# Side-chain swaps in a nanobody against a putative periplasmic lipoprotein

The target is a putative periplasmic lipoprotein, or possibly one domain of it. The site combines target strand residues, including V31, E33, R74, Y76, Y78, R117 and Y119, with a loop spanning Q81 to V88.

Target sequence: MRFLMALLPVILLIGCSSKPTIALNNQQRVVMESPVLTAGIIPGSPSVSDSGGQKKATTTLDNNQPHPVTLHYRFYWYDKQGLDLFPVAEARTITVPANSSVDVSSMNGNLDAYSVRIYLYL

Starting nanobody: QVQLVESGGGLVQAGGSLRLSCAASGFTFSLYRMAWFRRAPGKEREFVAAINWFDDNTFYTDSVKGRFTISRDHAKNTVSLQMNSLRPEDTAVYYCATISWRDGYEYWGQGTRVTVSA

In silico complex, binder last:
């Protein structure tokens, strides 16, 4: 088991065990495990727009390293009250090229779709 | 393996109270949110109440506000639903559910039956 939730043996590493997984309150739109930031990924805040009767969320992922970084991400969609919309979006994998930015997105056709969070992990 | 086990269901007269509990085990990652849903006979499953595991925020469907209270016990990894002023319309199978941050799974218990007689 990775001790990442604090509790994953990724966690097989001793050195950085003092850094917690970032768990954020309802006002924060980006949630990431600390290795993502250490790997050099700087996410932007997600934006939500209308696209043909659906909602589209977009987040920029910037890689400040001189080598590509591969990570996973998952969008969580909410209604106006802050309740989850189901089913939960699938996790996706992306490689951000060296010294580059890419956009990632999610579409939701639920009429109640209002806002998002993005969760990032290696 | 994540497991959710509900308890506390039963038969109660209208106006009465019941307290449901959900015991959670097998989590190896940060919980995101725990929730109660219900399915009445002949109806689709509907949201009842939720509580964020990372803060104190709670959420309720309009029909139960002021009557139902969701709470958690971090030491026992349980969530509870105190149901007061029960009505026949609250008759349903009640399900405990959760999502983790990383996996996004919808983990569900097997449900506990609540019957409210007139």
């Amino acid at each position: 088991m990775r001790f990442l939730m604090a509790l994953l043996p990724v966690i097989l590493l001793i050195g950085c065990s003092s850094k917690p997984t970032i768990a954020l309150n309802n006002q924060q739109r980006v949630v990431m495990e600390s290795p993502v930031l250490t790997a050099g990924i700087i996410p932007g805040s997600p934006s939500v727009s209308d696209s043909g009767g659906q909602k589209k969320a977009t987040t920029t992922l910037d890689n400040n390293q001189p080598h590509p970084v591969t990570l996973h991400y998952r969008f969580y969609w909410y209604d106006k009250q802050g309740l989850d919309l189901f089913p939960v979006a699938e996790a996706r994998t992306i490689t951000v090229p060296a010294n580059s930015s890419v956009d990632v997105s999610s579409m939701n056709g639920n009429l109640d779709a209002y806002s998002v969070r993005i969760y990032l992990y290696l | 393996q994540v497991q959710l086990v509900e308890s506390g269901g039963g038969l109660v007269q209208a106006g009465g109270s019941l307290r449901l509990s959900c015991a959670a085990s097998g989590f190896t990652f940060s919980l995101y949110r725990m929730a109660w849903f219900r399915r009445a006979p002949g109806k689709e499953r509907e949201f009842v109440a939720a509580i964020n595991w990372f803060d104190d925020n709670t959420f309720y469907t309009d029909s139960v506000k002021g009557r139902f209270t969701i709470s958690r016990d971090h030491a026992k990894n349980t969530v509870s639903l105190q149901m007061n002023s029960l009505r026949p319309e609250d008759t349903a199978v009640y399900y405990c559910a959760t999502i983790s941050w990383r996996d996004g799974y919808e983990y569900w218990g097997q449900g506990t039956r609540v019957t409210v007689s007139a």

Numbering runs sequentially along each chain rather than by an antibody scheme, and residues belong to the binder unless assigned to the target. All structures are predicted, and the binding outcomes are computed from them rather than measured. Each mutant is compared with the parent, the best design so far.

## N57→D/G104→S

The N57→D/G104→S mutant underperforms the parent in predicted binding. N57 in CDR2 only grazes target N26, and G104 in CDR3 grazes target R74, Y76 and V88. The mutant cannot be placed reliably, and such light contacts do not explain why.

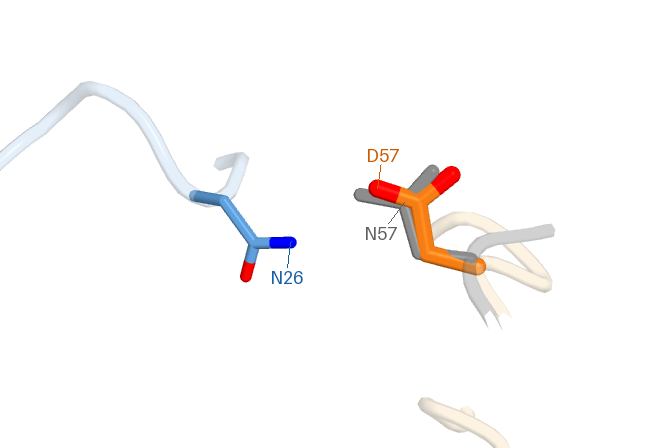
N57→D laid onto the parent's pose beside target N26, with the old side chain gray, the new one orange and the target blue. Here and below, any dashes link polar atoms that lie close in one sampled model; the text follows the consensus of the predictions, so the two can differ.

## W101→F/G104→P

The CDR3 pair W101→F/G104→P is predicted to weaken binding greatly. W101 rests against target V31, Y76, R117 and Y119 and makes a backbone hydrogen bond to target Y76. The mutant's pose is uncertain, but phenylalanine offers less surface and proline may distort the loop.

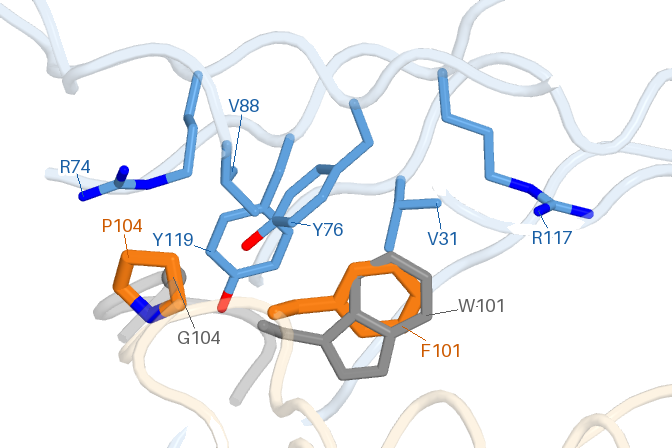
W101→F/G104→P with target V31, R74, Y76, V88, R117 and Y119.

## N52→D/W101→R

Against the target, N52→D/W101→R makes for a far worse predicted binder, with no dependable pose. N52 in CDR2 merely brushes target N26. Arginine at 101 would bring positive charge to a largely hydrophobic patch beside target R117, a plausible cost.

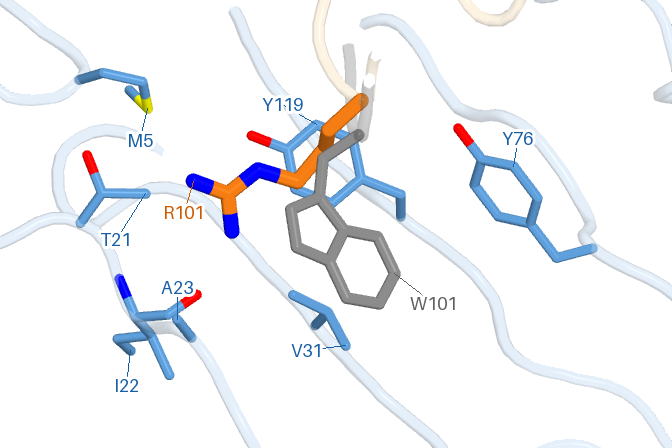
W101→R laid onto the parent's pose, near target I22, V31, Y76 and Y119.

## N57→H/W101→L

If N57→H/W101→L is introduced, the computed verdict is impaired binding. Leucine keeps position 101 hydrophobic but probably cannot cover the target tyrosines as a flat indole does. Without a reliable pose, the role of H57 is unclear.

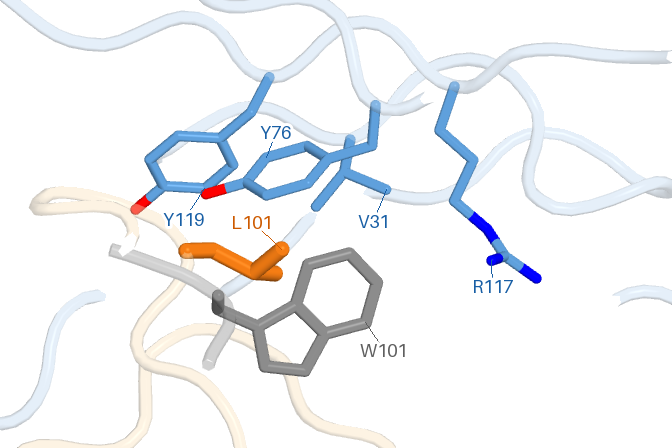
W101→L with target V31, Y76, R117 and Y119.

## R102→N/E106→I

R102→N/E106→I makes predicted binding much weaker. In CDR3, R102 forms a salt bridge with target E33 and leans on target Y121, while E106 lies against target F86. The new contacts are unresolved, but neutral asparagine cannot preserve that salt bridge.

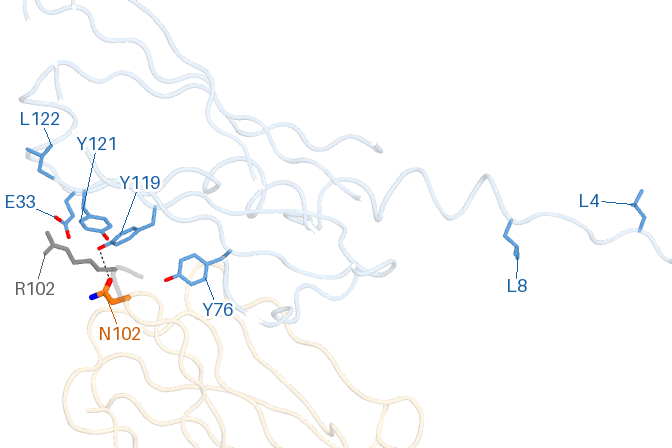
R102→N with target E33, Y76, Y119 and Y121.

## F29→M/W101→V

The F29→M/W101→V mutant falls far below the parent in modelled binding and finds no convincing position. F29 in CDR1 has no steady target contact in this parent, so suspicion falls on shrinking W101 to valine, although the swaps are not separated.

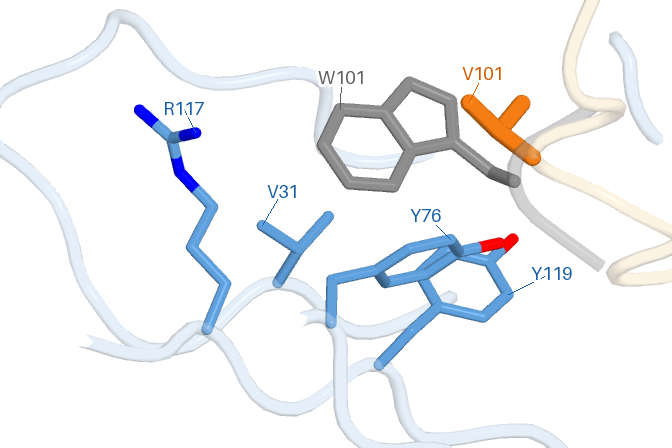
W101→V laid onto the parent's pose, among target V31, Y76, R117 and Y119.

## S100→T/W101→L

The adjacent swaps S100→T/W101→L are expected to weaken binding severely. Both original residues make backbone hydrogen bonds to target Y76, and the mutant's placement is doubtful. The loss exceeds that of N57→H/W101→L, perhaps because branched threonine strains this stretch of backbone.

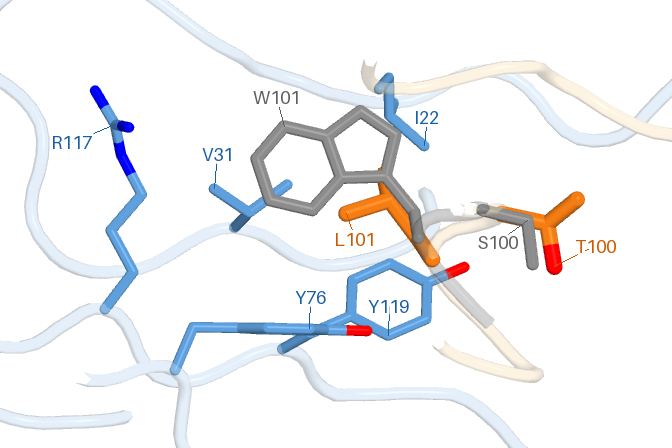
S100→T/W101→L with target I22, V31, Y76, R117 and Y119.

## Y32→F/R33→F

Y32→F/R33→F makes for a much poorer binder in the prediction. In CDR1, Y32 hydrogen-bonds to target Y78 and D84, while R33 forms a salt bridge with target D84 and bonds to the backbone of target G82. No trustworthy pose emerges, plausibly because phenylalanine side chains can supply none of these polar links.

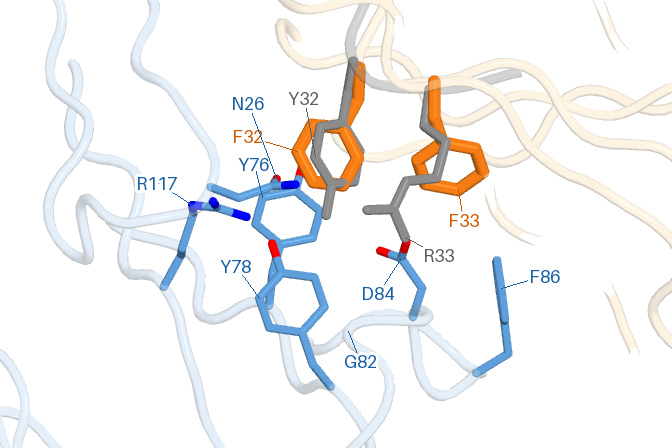
Y32→F/R33→F laid onto the parent's pose, near target Y76, Y78, G82 and D84.

## Y32→W/F54→M

With Y32→W/F54→M, the predicted verdict is a large impairment of binding. Y32 nestles among target Y76, Y78 and D84, and F54 in CDR2 meets target L24. The mutant's geometry is unsettled, but tryptophan may be too bulky here and lacks the tyrosine hydroxyl.

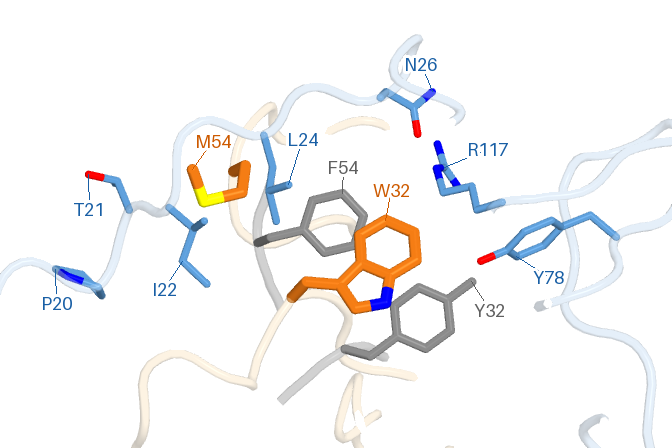
Y32→W/F54→M with target I22, L24, Y78 and R117.

## I99→L/Y105→K

I99→L/Y105→K makes predicted binding stronger, and this CDR3 mutant becomes the parent. I99 sits against target F86, whereas L99 only skims target D84 and F86. Neither tyrosine nor lysine at 105 holds a steady contact. Elsewhere, D55 gains contact with target Q28, suggesting a small readjustment, but the swapped residues' own contacts do not explain the gain.

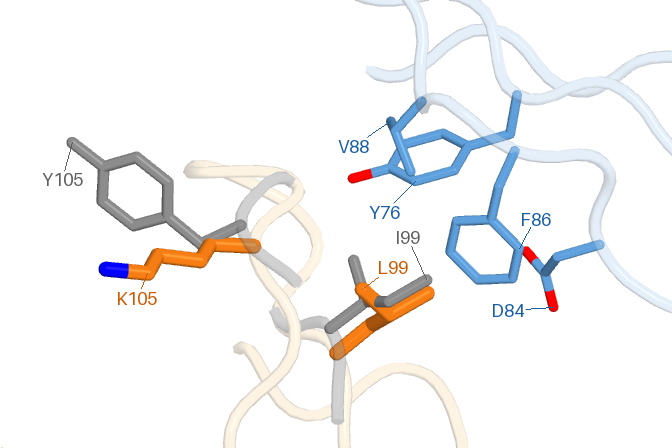
I99→L/Y105→K with target Y76, D84, F86 and V88.

## N52→D/S100→D

The N52→D/S100→D mutant outperforms the parent in predicted binding, and both swaps are carried forward. N52 only brushes target R117 in the parent, but D52 forms a salt bridge with it, a likely contributor. D100 keeps serine's backbone hydrogen bond to target Y76.

Elsewhere, F29 settles against target I22 and E33 and L99 against target F86, while F54 loses contact with target R117. The earlier loss with N52→D/W101→R now seems more attributable to the arginine, although the parents differ.

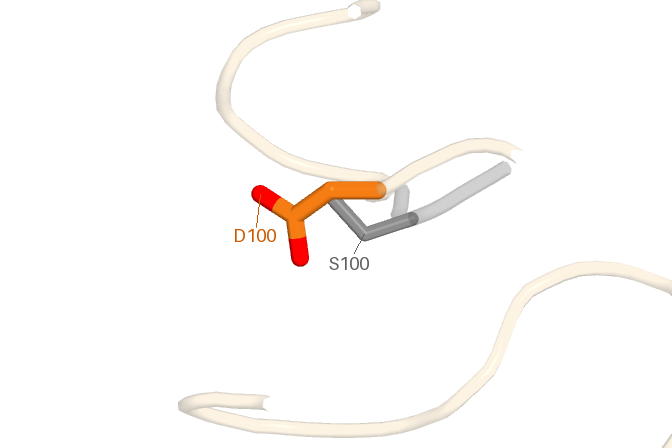
S100→D, with no target residue near enough to be drawn.

## F27→Y/D103→W

F27→Y/D103→W, spanning CDR1 and CDR3, sharply weakens modelled binding. Y27 gives up a faint contact with target K19, and W103 retains the backbone hydrogen bond to target R74. Y32, however, loses its packing against target Y78 and D84, so the damage may be indirect.

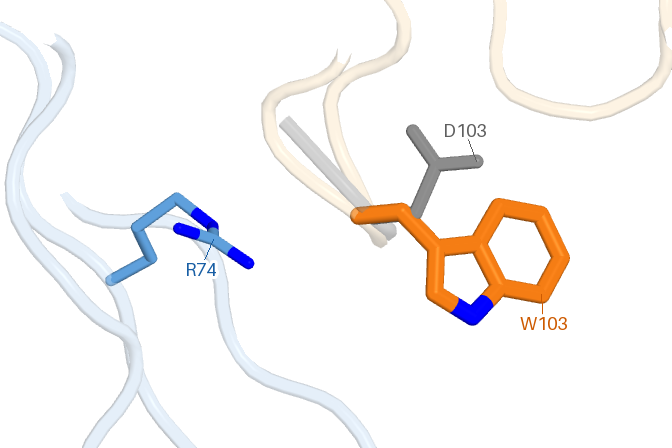
D103→W beside target R74.

## F29→K/G104→K

Against the target, F29→K/G104→K makes for a far worse predicted binder, whose pose is undetermined. Lysine probably replaces the F29 ring poorly against target I22, and a long cationic side chain at 104 could crowd or repel target R74.

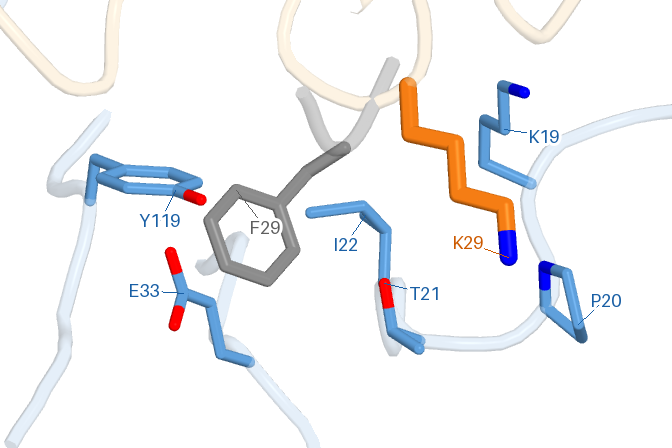
F29→K laid onto the parent's pose, near target K19, I22 and E33.

## R102→Y/D103→T

If R102→Y/D103→T is introduced, binding is expected to suffer greatly. Both parent residues make backbone hydrogen bonds to target R74, and R102 also lies along target Y119 and Y121. No firm pose results. Tyrosine might retain aromatic contact, but it cannot pair charges with target E33.

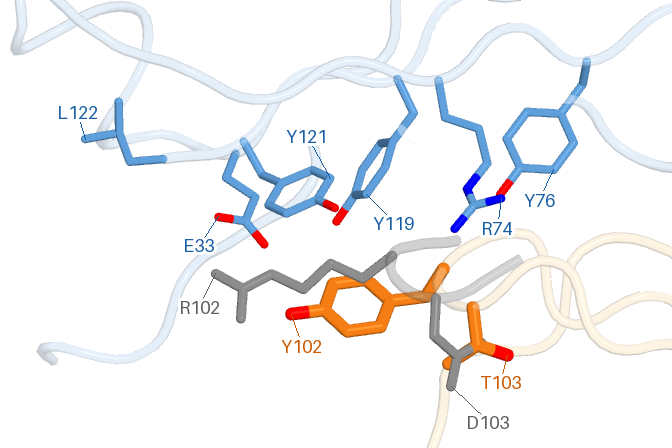
R102→Y/D103→T with target E33, R74, Y119 and Y121.

## F29→W/R102→E

F29→W/R102→E makes computed binding much weaker, leaving no credible placement. Both original residues contact target E33. Glutamate would turn attraction to it into repulsion, and tryptophan may overfill the space beside target I22.

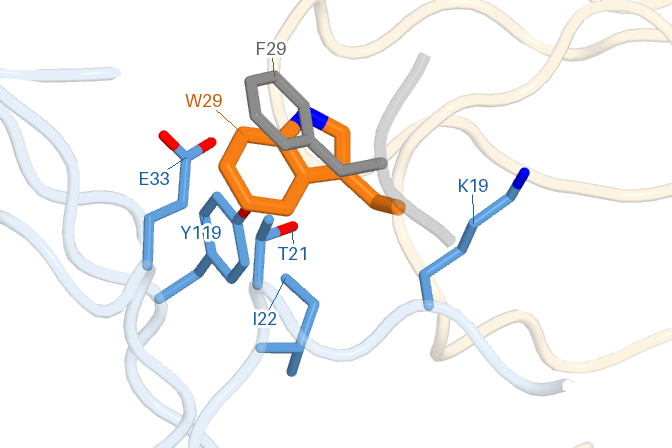
F29→W laid onto the parent's pose, near target I22, E33 and Y119.

## F29→E/F59→Y

The F29→E/F59→Y mutant trails the parent by a wide margin in predicted binding. Y59 in CDR2 preserves phenylalanine's contacts with target G82 and L83, whereas E29 loses those with target I22 and E33. Y32 also loses its hydrogen bond to target Y78 and its packing against target D84. An acid near target E33 is the likelier cause.

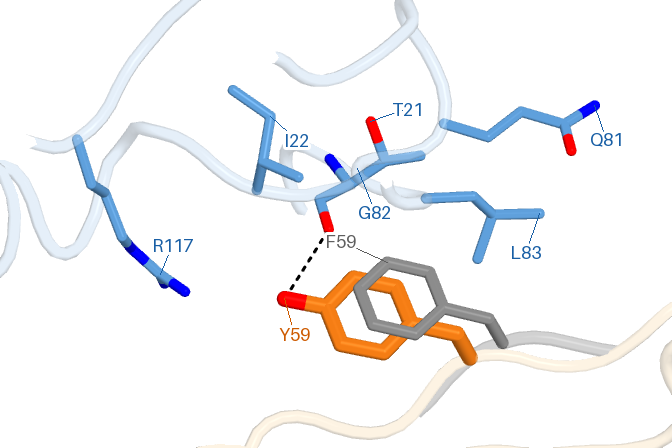
F59→Y with target Q81, G82 and L83.

## F27→E/F29→V

The CDR1 pair F27→E/F29→V is predicted to weaken binding. E27 has no steady partner, and V29 only grazes target S18, perhaps being too short to replace the ring. The pose shifts, and R102 gains a backbone hydrogen bond to target Y121. Meanwhile, D100 loses its bond to target Y76, and Y32 and L99 lose packing against target D84 and F86, respectively.

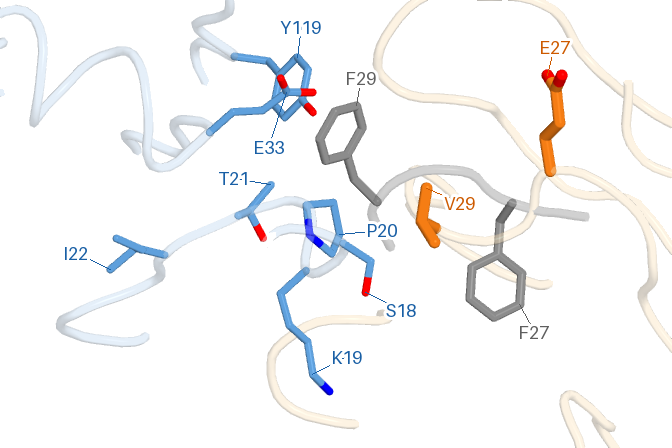
F27→E/F29→V with target S18, K19, I22 and E33.

## Y32→M/R102→E

Y32→M/R102→E makes for a far weaker modelled binder that cannot be positioned with confidence. Methionine lacks the ring and hydroxyl that Y32 presents to target Y78 and D84, and glutamate would face the like charge of target E33. Either change could account for the loss.

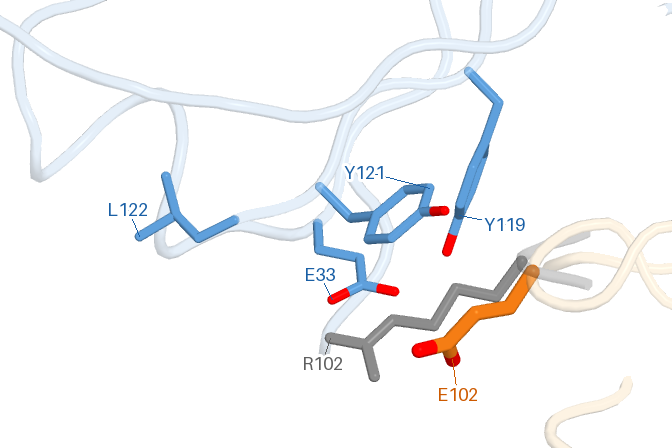
R102→E laid onto the parent's pose, near target E33, Y119 and Y121.

## N52→D/I99→L/S100→D/Y105→K

The best design carries these four swaps. It is predicted to bind far better than the starting nanobody, with moderate confidence in the modelled interface.

Final sequence: QVQLVESGGGLVQAGGSLRLSCAASGFTFSLYRMAWFRRAPGKEREFVAAIDWFDDNTFYTDSVKGRFTISRDHAKNTVSLQMNSLRPEDTAVYYCATLDWRDGKEYWGQGTRVTVSA

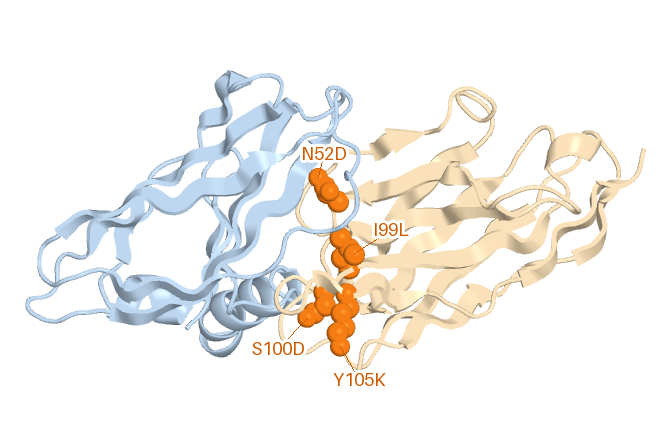
The whole final complex, with the target pale blue, the binder pale orange and the side chains that differ from the start as orange spheres.

## What the target wants from a binder

The predictions favor aromatic packing bordered by matched charges. In CDR3, they favor tryptophan at 101 against target V31, Y76 and Y119, arginine at 102 opposite target E33, and a backbone from 100 to 103 that can hydrogen-bond to target R74 and Y76. In CDR1, they favor phenylalanine at 29 beside target I22, tyrosine at 32 for target Y78 and D84, and arginine at 33 for target D84. The rings of F47, F54 and F59 cover target L83 and L24.

The gains come in pairs: L99 with K105, and D52, which engages target R117, with D100. The predictions disfavor smaller or charged residues at 101, charged or differently sized residues at 29, loss of the positive charge at 102, and removal of the polar groups at 32 and 33. They also give no support to replacing G104 or D103. Because every mutant combines two swaps, each single-position preference remains an inference.